The target is the Syntaxin N-terminal domain-containing protein from Onchocercidae, possibly one domain of it.

Target sequence: MQNLNLAQLQVYQQDILKADIAVKNHIEGIRQQNFMSQKEIAQCTRDIKEQMAKLAHLINALEKFANKISFRNDRIELLTQVKEHRNELEKNRQMLRQAIFEFLKVMEEQSRNYLLQGGDDSQDIEFRNRRRRAENLKTQTLKVFFKYFFVFLLSKL

Starting nanobody, numbered sequentially along the chain: EVQLLESGGGLVQAGDSLRLSCAASGRTFFVQNEGWFRQAPGKEREFVAAIRIGVGNTYYADSVKGRFTISRDNAKNTVYLQMNSLKPEDTAIYYCAASTSASPSSIRRPEDYKYWGQGTQVTVSS

This is the structural model for those sequences.
């Protein structure tokens, strides 16, 4: 059991806060994008997941530091802050899930609009029926793809 | 176990500037947020400004944005509120407050602040 080292505590606290802010800013960057390719959103998601893993390591380091403190009141205060940081990290995970969900819905809509350009201006009823059936199949294919892409992006989160 | 002492209040004219100080003492190393709240006669205490210790992020009520600046001297454990372009509606008792919460959602809420000073009067005449 150790006495409280204030300099080391301040480094842990500052590093955690800086990392949390960086994660939040990166996630907000997704919400403000009008367009990203599939490769771009995948790389962005990987980068944010790496940032969150580093944040989790910093929080774990603060917990280890707190558990070595001999004075109970100081230890309890630091462990309370650890719990608050873990709650905030979980909020970051949910924010990422929501940002990705919203972005992929926009990507799906843009992809559907591109595939369905040209409209249905034929007077031939049979031609229009075949076109509508093809459009329905393309729409369902996009829906399935973006559903699996969402799961892929958020794997191991 | 944290004591907060405000200073710098007074009577000034509209358009004047004033700087409030809040000196913190005691077991301050757990403090994560420091802020200023104010209470005019007959009104509820309202948020003015706050600073997140360590990272230095600042937060302001809309009514004071661009006129007030919060800052912190880490060596002195002292938070400052620079109040420029003062208006009669800024007249209030100004309270310094401190919070140990690590959550960003608690920064603007007076109920989330554990420690409070006794307040300093700011009066802005026409």
């Amino acid at each position: 059991m150790q006495n409280l080292n204030l300099a080391q505590l301040q480094v842990y606290q500052q590093d955690i806060l800086k990392a949390d802010i960086a994660v939040k800013n990166h996630i907000e960057g997704i919400r403000q994008q009008n367009f990203m390719s599939q490769k771009e959103i995948a790389q962005c998601t990987r980068d944010i997941k790496e940032q969150m893993a580093k944040l989790a390591h910093l929080i774990n380091a603060l917990e280890k530091f707190a558990n070595k403190i001999s004075f109970r009141n100081d230890r309890i205060e630091l462990l309370t802050q650890v719990k608050e940081h873990r709650n905030e990290l979980e909020k970051n995970r949910q924010m990422l899930r929501q940002a990705i969900f919203e972005f992929l819905k926009v990507m799906e809509e843009q992809s559907r609009n591109y595939l369905l350009q040209g409209g249905d201006d034929s007077q031939d009823i049979e031609f229009r029926n075949r076109r509508r059936r093809a459009e329905n199949l393309k729409t369902q294919t996009l829906k399935v793809f973006f559903k699996y892409f969402f799961v892929f992006l958020l794997s191991k989160l | 176990e944290v004591q907060l002492l405000e200073s710098g209040g007074g009577l000034v004219q509209a358009g004047d500037s004033l700087r409030l100080s809040c000196a913190a003492s005691g077991r301050t190393f757990f403090v994560q947020n420091e802020g200023w709240f104010r209470q005019a006669p007959g009104k509820e205490r309202e948020f003015v400004a706050a600073i997140r210790i360590g990272v230095g992020n600042t937060y302001y009520a809309d009514s004071v944005k661009g006129r007030f600046t919060i800052s912190r001297d880490n060596a002195k454990n002292t938070v400052y509120l620079q109040m420029n372009s003062l208006k009669p509606e800024d007249t209030a008792i100004y309270y310094c407050a401190a919070s140990t919460s690590a959550s960003p959602s608690s920064i603007r809420r007076p109920e989330d602040y554990k420690y409070w000073g006794q307040g300093t009067q700011v009066t802005v005449s026409s």

All structures and binding outcomes described here were predicted by computation, not measured.

The first trial, P104R in the nanobody's CDR3, gave weaker predicted binding than the starting design, which remained the baseline. Pro104 had rested against target Glu88. Arginine kept that contact and added a salt bridge to target Asp20, so the contacts do not explain the loss. Proline's rigid ring may have helped shape the loop.

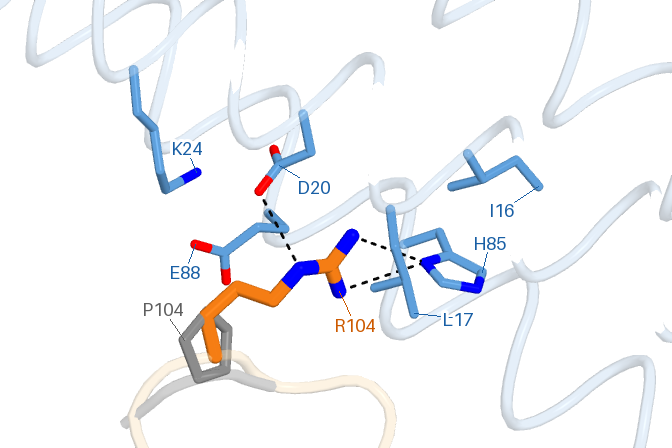
P104R near target Asp20 and Glu88, with the old side chain in gray, the new one in orange and target residues in blue. Dashes in these pictures mark polar contacts in a single prediction; the text goes by what most predictions agree on, which may be fewer bonds.

R52Y, in CDR2, also weakened predicted binding. The binder's Arg52 had only grazed target Leu17, yet with tyrosine there the complex could not be modelled reliably, leaving the cause unclear.

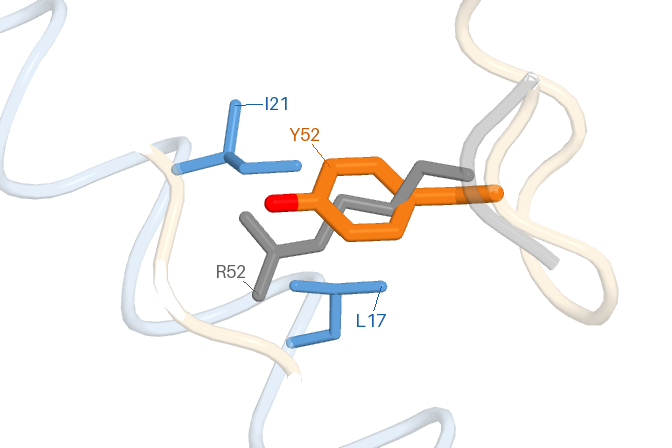
R52Y beside target Leu17 and Ile21.

With V55L in CDR2, predicted binding was about the same, and the edit was not kept. Val55 had packed against target Leu17, Lys18 and Ile21, whereas leucine met only the first two. Binder Arg52 gained packing on target Leu17, as did binder Ala102 on target Gln81, which may have evened out the exchange.

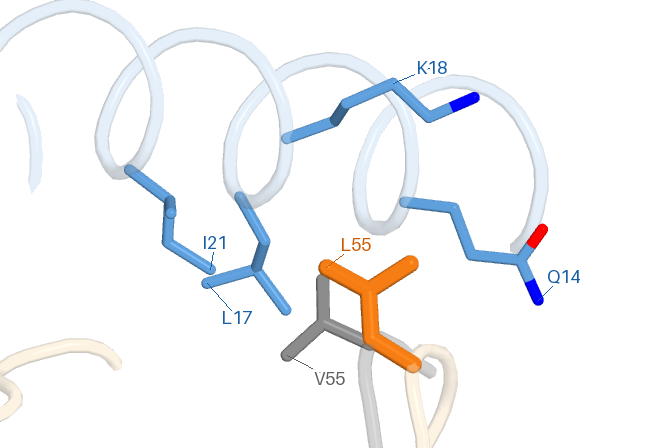
V55L among target Gln14, Leu17, Lys18 and Ile21.

S105F in CDR3 made predicted binding far weaker. Ser105 had sat at the edge of the interface, just brushing target Lys91. A bulky aromatic ring may fit poorly there, but the variant gave no dependable pose in which to check this.

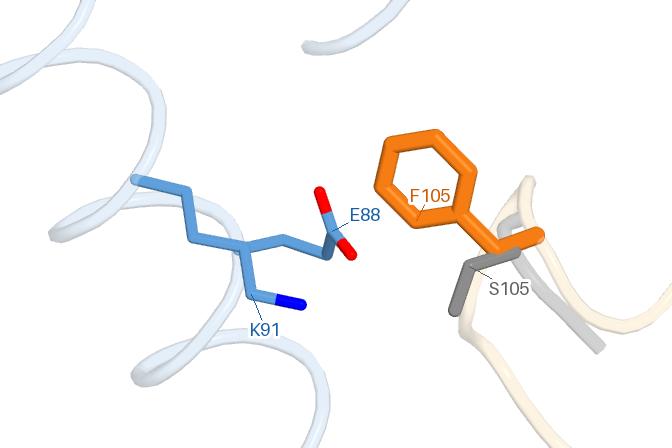
S105F near target Glu88 and Lys91.

G54N+S103R, spanning CDR2 and CDR3, strengthened predicted binding and became the baseline. Both original residues had scarcely reached the target. Asn54 now packed against target Gln14 with a backbone hydrogen bond, while Arg103 lay against target Glu84 and formed a salt bridge to it. Elsewhere, binder Gln32 gained a hydrogen bond to target Gln81 and binder Arg52 settled against target Leu17, although binder Val55 left target Ile21. An amide beside a glutamine and a positive charge beside a glutamate are both plausible gains, but the trial did not separate them.

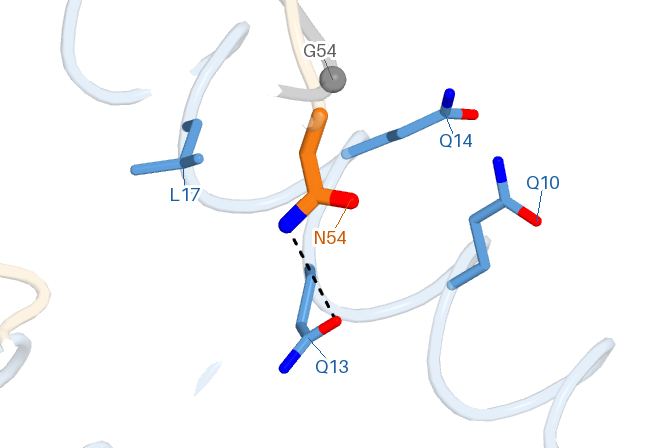
G54N with target Gln10, Gln13, Gln14 and Leu17.

After N57R in CDR2, predicted binding was weaker than for the new baseline. Asparagine and arginine alike only skimmed target Ile21. Binder Ala102 lost its packing on target Glu84 while binder Phe30 picked up target Leu4, distant shifts that offered no clear explanation.

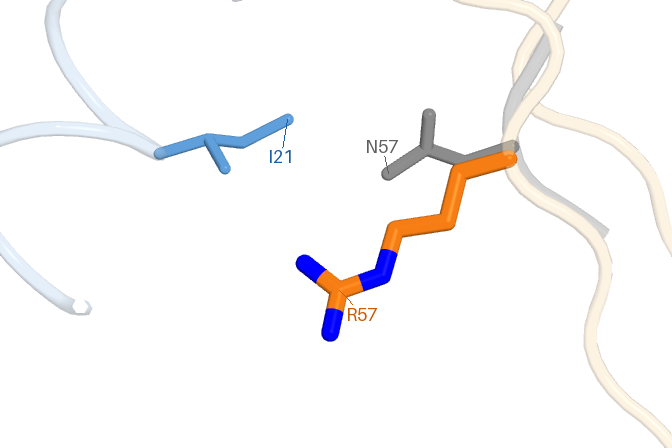
N57R beside target Ile21.

R27L+V55L left predicted binding far weaker. In the baseline, Arg27 in CDR1 formed a salt bridge with target Asp74, and Val55 rested on target Leu17; the variant could not be placed with confidence. Since V55L alone had been neutral on the earlier baseline, removing the charge at position 27 was the likelier cause.

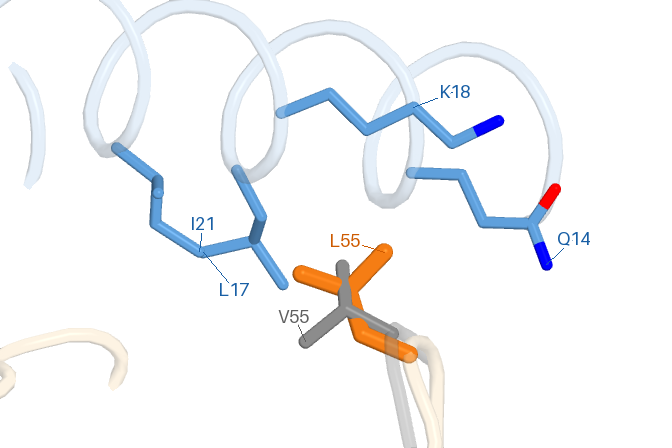
V55L near target Gln14, Leu17, Lys18 and Ile21.

F29S in CDR1 made little difference to predicted binding and was not carried forward. The phenylalanine had covered target Leu4, Leu6 and Asp74, whereas serine made only glancing contact with target Leu6, Leu9 and Gln13. Binder Thr100 also lost a backbone hydrogen bond to target Gln81. The ring seemed dispensable, perhaps because the binder's neighbouring Phe30 took over the packing on target Leu4.

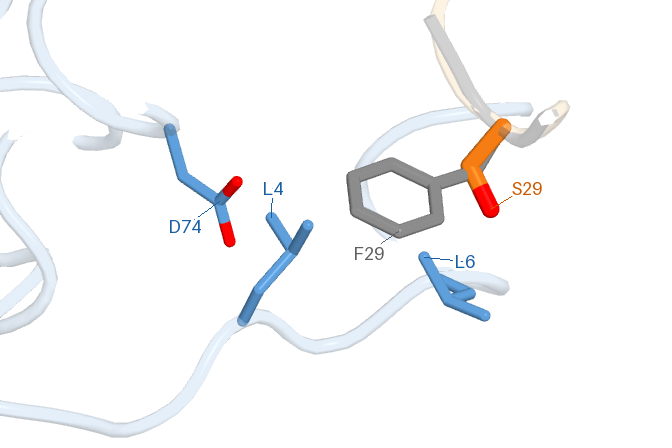
F29S with target Leu4, Leu6 and Asp74.

F30L, one position along, gave stronger predicted binding and joined the baseline. Like phenylalanine, leucine packed against target Asp74, Glu77 and Leu78 and made a backbone hydrogen bond to target Gln81. The differences lay elsewhere: binder Arg27, Phe29 and Asn54 gained packing on target Phe71, Met1 and Gln13, respectively, while binder Arg52 eased off target Leu17. The smaller side chain may have let the surrounding loops sit more snugly.

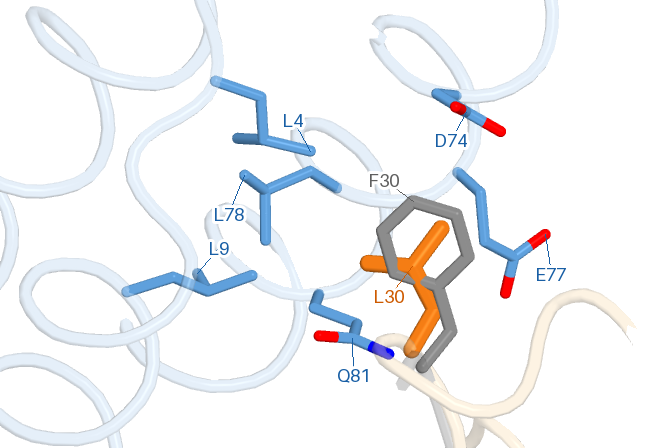
F30L among target Asp74, Glu77, Leu78 and Gln81.

For L30M+R103N, predicted binding was far weaker. Met30 kept leucine's packing partners but lost the backbone hydrogen bond to target Gln81. The shorter, uncharged Asn103 gave up the salt bridge and hardly reached target Glu84 or Glu88. The recently gained contacts with target Phe71 and Gln13 also disappeared. Either edit, or both, could have been responsible.

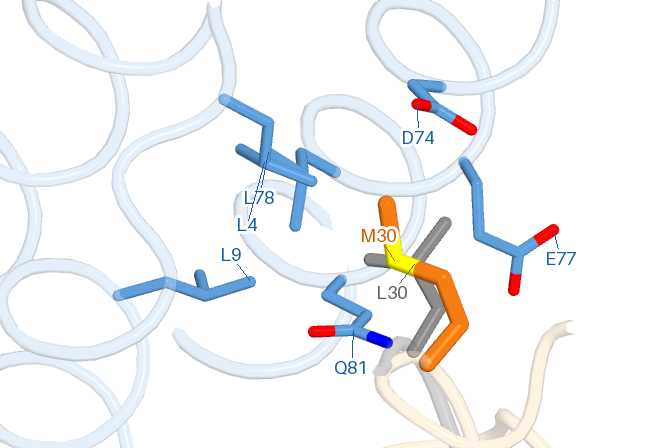
L30M among target Asp74, Glu77, Leu78 and Gln81.

A102V in CDR3 strengthened predicted binding and was adopted into the baseline. Alanine had packed against target Gln81 and His85 and made a backbone hydrogen bond to target Glu84. Valine preserved all of this and packed against that glutamate as well. Its branched side chain probably filled the space along the helix better, enough to outweigh the loss of binder Phe29's contact with target Met1 and binder Gln32's hydrogen bond to target Gln81.

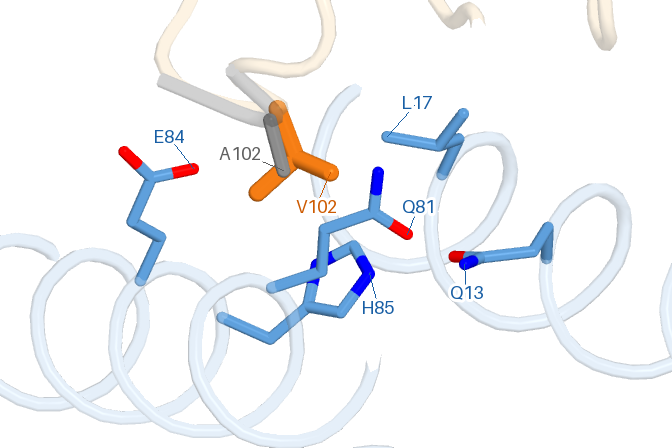
A102V with target Gln81, Glu84 and His85.

S101P, also in CDR3, led to weaker predicted binding. Ser101 had hydrogen-bonded to target Glu84, while proline, which has no donor to offer, made only marginal contact. Binder Arg103 also shifted its packing from target Glu84 to Glu88, suggesting a looser hold on this part of the helix.

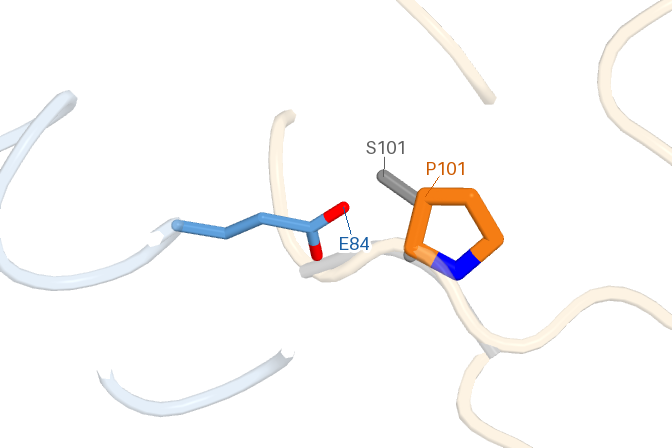
S101P beside target Glu84.

With S101D, predicted binding was again weaker. Aspartate replaced the hydrogen bond with a negative charge close to target Glu84, and binder Arg103 lost both its packing and its salt bridge there. Repulsion between the carboxylates probably disturbed the neighbouring interaction too.

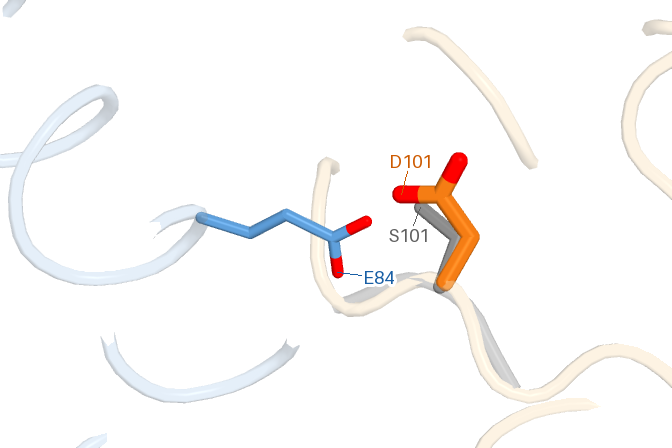
S101D beside target Glu84.

N54Q+T100I left predicted binding essentially level, so the baseline stood. The longer Gln54 kept asparagine's contacts with target Gln13 and Gln14 and extended to target Leu17. In CDR3, Ile100 retained the backbone hydrogen bond to target Gln81 but lost threonine's hydrogen bond and packing with target Glu77. Binder Val55 regained target Ile21, while binder Gln32 came off target Gln81. Gains and losses may have cancelled, or neither edit mattered much.

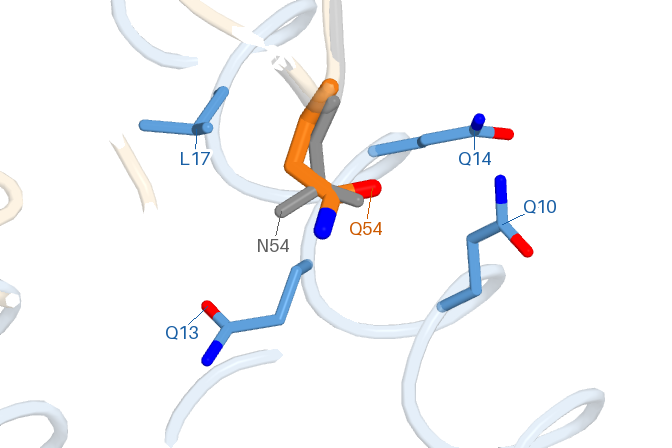
N54Q with target Gln10, Gln13, Gln14 and Leu17.

Q32I in CDR1 brought no appreciable change in predicted binding and was set aside. Both side chains packed against target Gln81, suggesting that the binder did not need an amide here. New CDR2 contacts with target Gln10, Gln14 and Leu17 gave no net benefit.

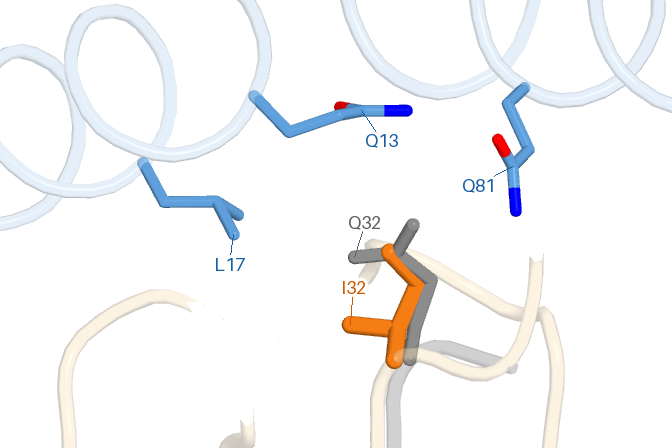
Q32I near target Gln13, Leu17 and Gln81.

V55E made predicted binding far weaker. Valine had rested on target Leu17, whereas glutamate lay against target Ile21. Placing a carboxylate on this hydrophobic patch probably cost it hydration with little in return, an interpretation consistent with the earlier tolerance of leucine.

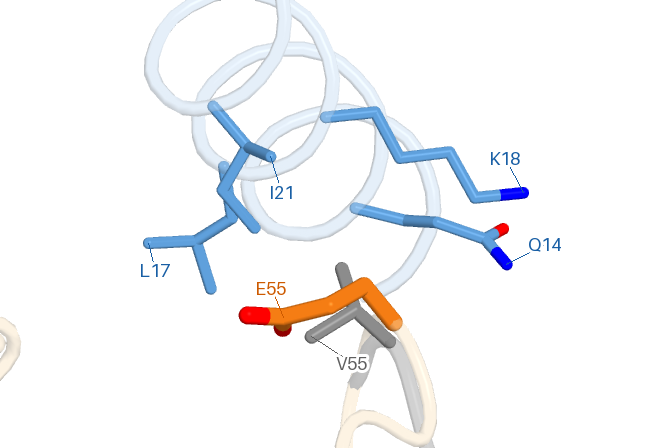
V55E among target Gln14, Leu17, Lys18 and Ile21.

R52S+V102N produced much weaker predicted binding as well. Arg52 had lightly touched target Leu17 and Ile21, and serine made no lasting contact. Asn102 added hydrogen bonds to target His85 and the backbone of target Gln81, and kept the backbone bond to target Glu84, but lost valine's packing on that residue. The new bonds may not have repaid the burial of a polar group, although the loss of binder Arg52 could equally have contributed.

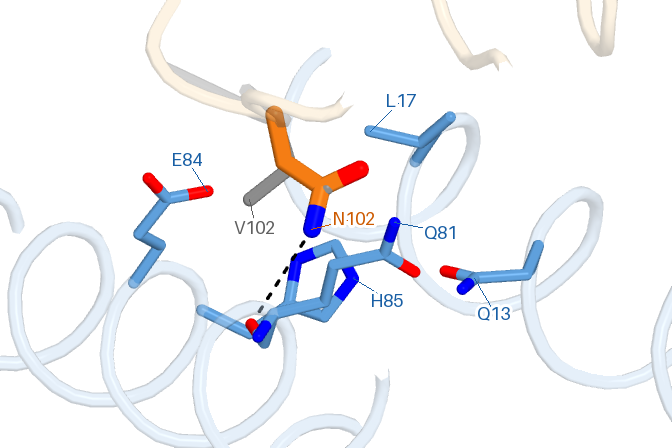
V102N with target Gln81, Glu84 and His85.

With R52Y+S101R, predicted binding was far weaker. Tyr52 packed on target Leu17, which arginine had only brushed, and Arg101 exchanged serine's hydrogen bond for salt bridges to target Glu77 and Glu84. Further contacts appeared with target Gln13 and Gln14. These apparent gains do not explain the result. R52Y had been unfavorable alone on the starting design, so the loss could not be assigned to S101R.

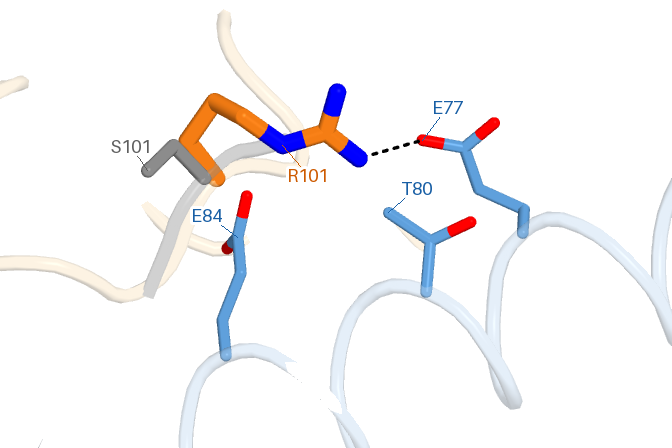
S101R near target Glu77, Thr80 and Glu84.

The best design overall carried F30L+G54N+A102V+S103R. Its predicted binding was far stronger than that of the starting nanobody, and its interface was modelled with confidence.

Final sequence: EVQLLESGGGLVQAGDSLRLSCAASGRTFLVQNEGWFRQAPGKEREFVAAIRINVGNTYYADSVKGRFTISRDNAKNTVYLQMNSLKPEDTAIYYCAASTSVRPSSIRRPEDYKYWGQGTQVTVSS

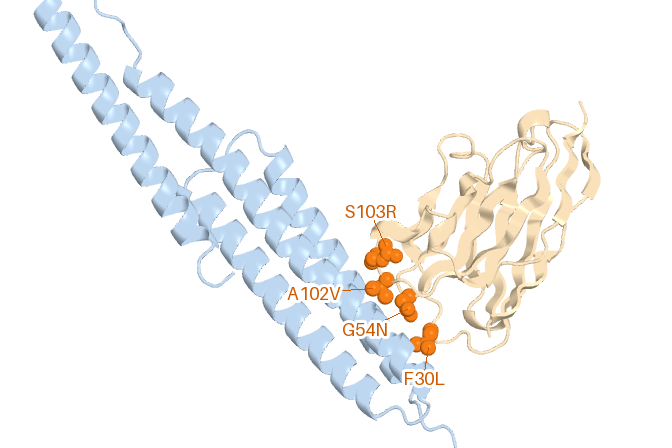
The final complex, with the target in pale blue, the binder in pale orange and side chains that differ from the start as orange spheres.

The predictions favored a binder whose CDR3 followed the target's acidic helix from Glu77 to Glu88. That meant a small hydrogen-bond donor at binder position 101, a compact hydrophobic valine at 102 and proline at 104. Binder Arg103 paired with target Glu84, although it was only ever edited alongside another position, and binder Thr100 and Lys114 engaged target Glu77. In CDR1, the predictions favored leucine at 30 against target Glu77 and Leu78, and probably a positive charge at 27 for target Asp74; binder positions 29 and 32 tolerated the replacements tried. In CDR2, they were consistent with an amide at 54 beside target Gln13 and Gln14, and favored an aliphatic side chain at 55 on target Leu17.

They argued against acidic residues at binder positions 55 and 101, proline at 101, arginine at 57 or 104, and phenylalanine at 105. Every variant that replaced binder Arg52 also fared worse, despite its sparse contacts. Extra salt bridges or hydrogen bonds were not enough on their own, since several designs gained them and still had weaker predicted binding.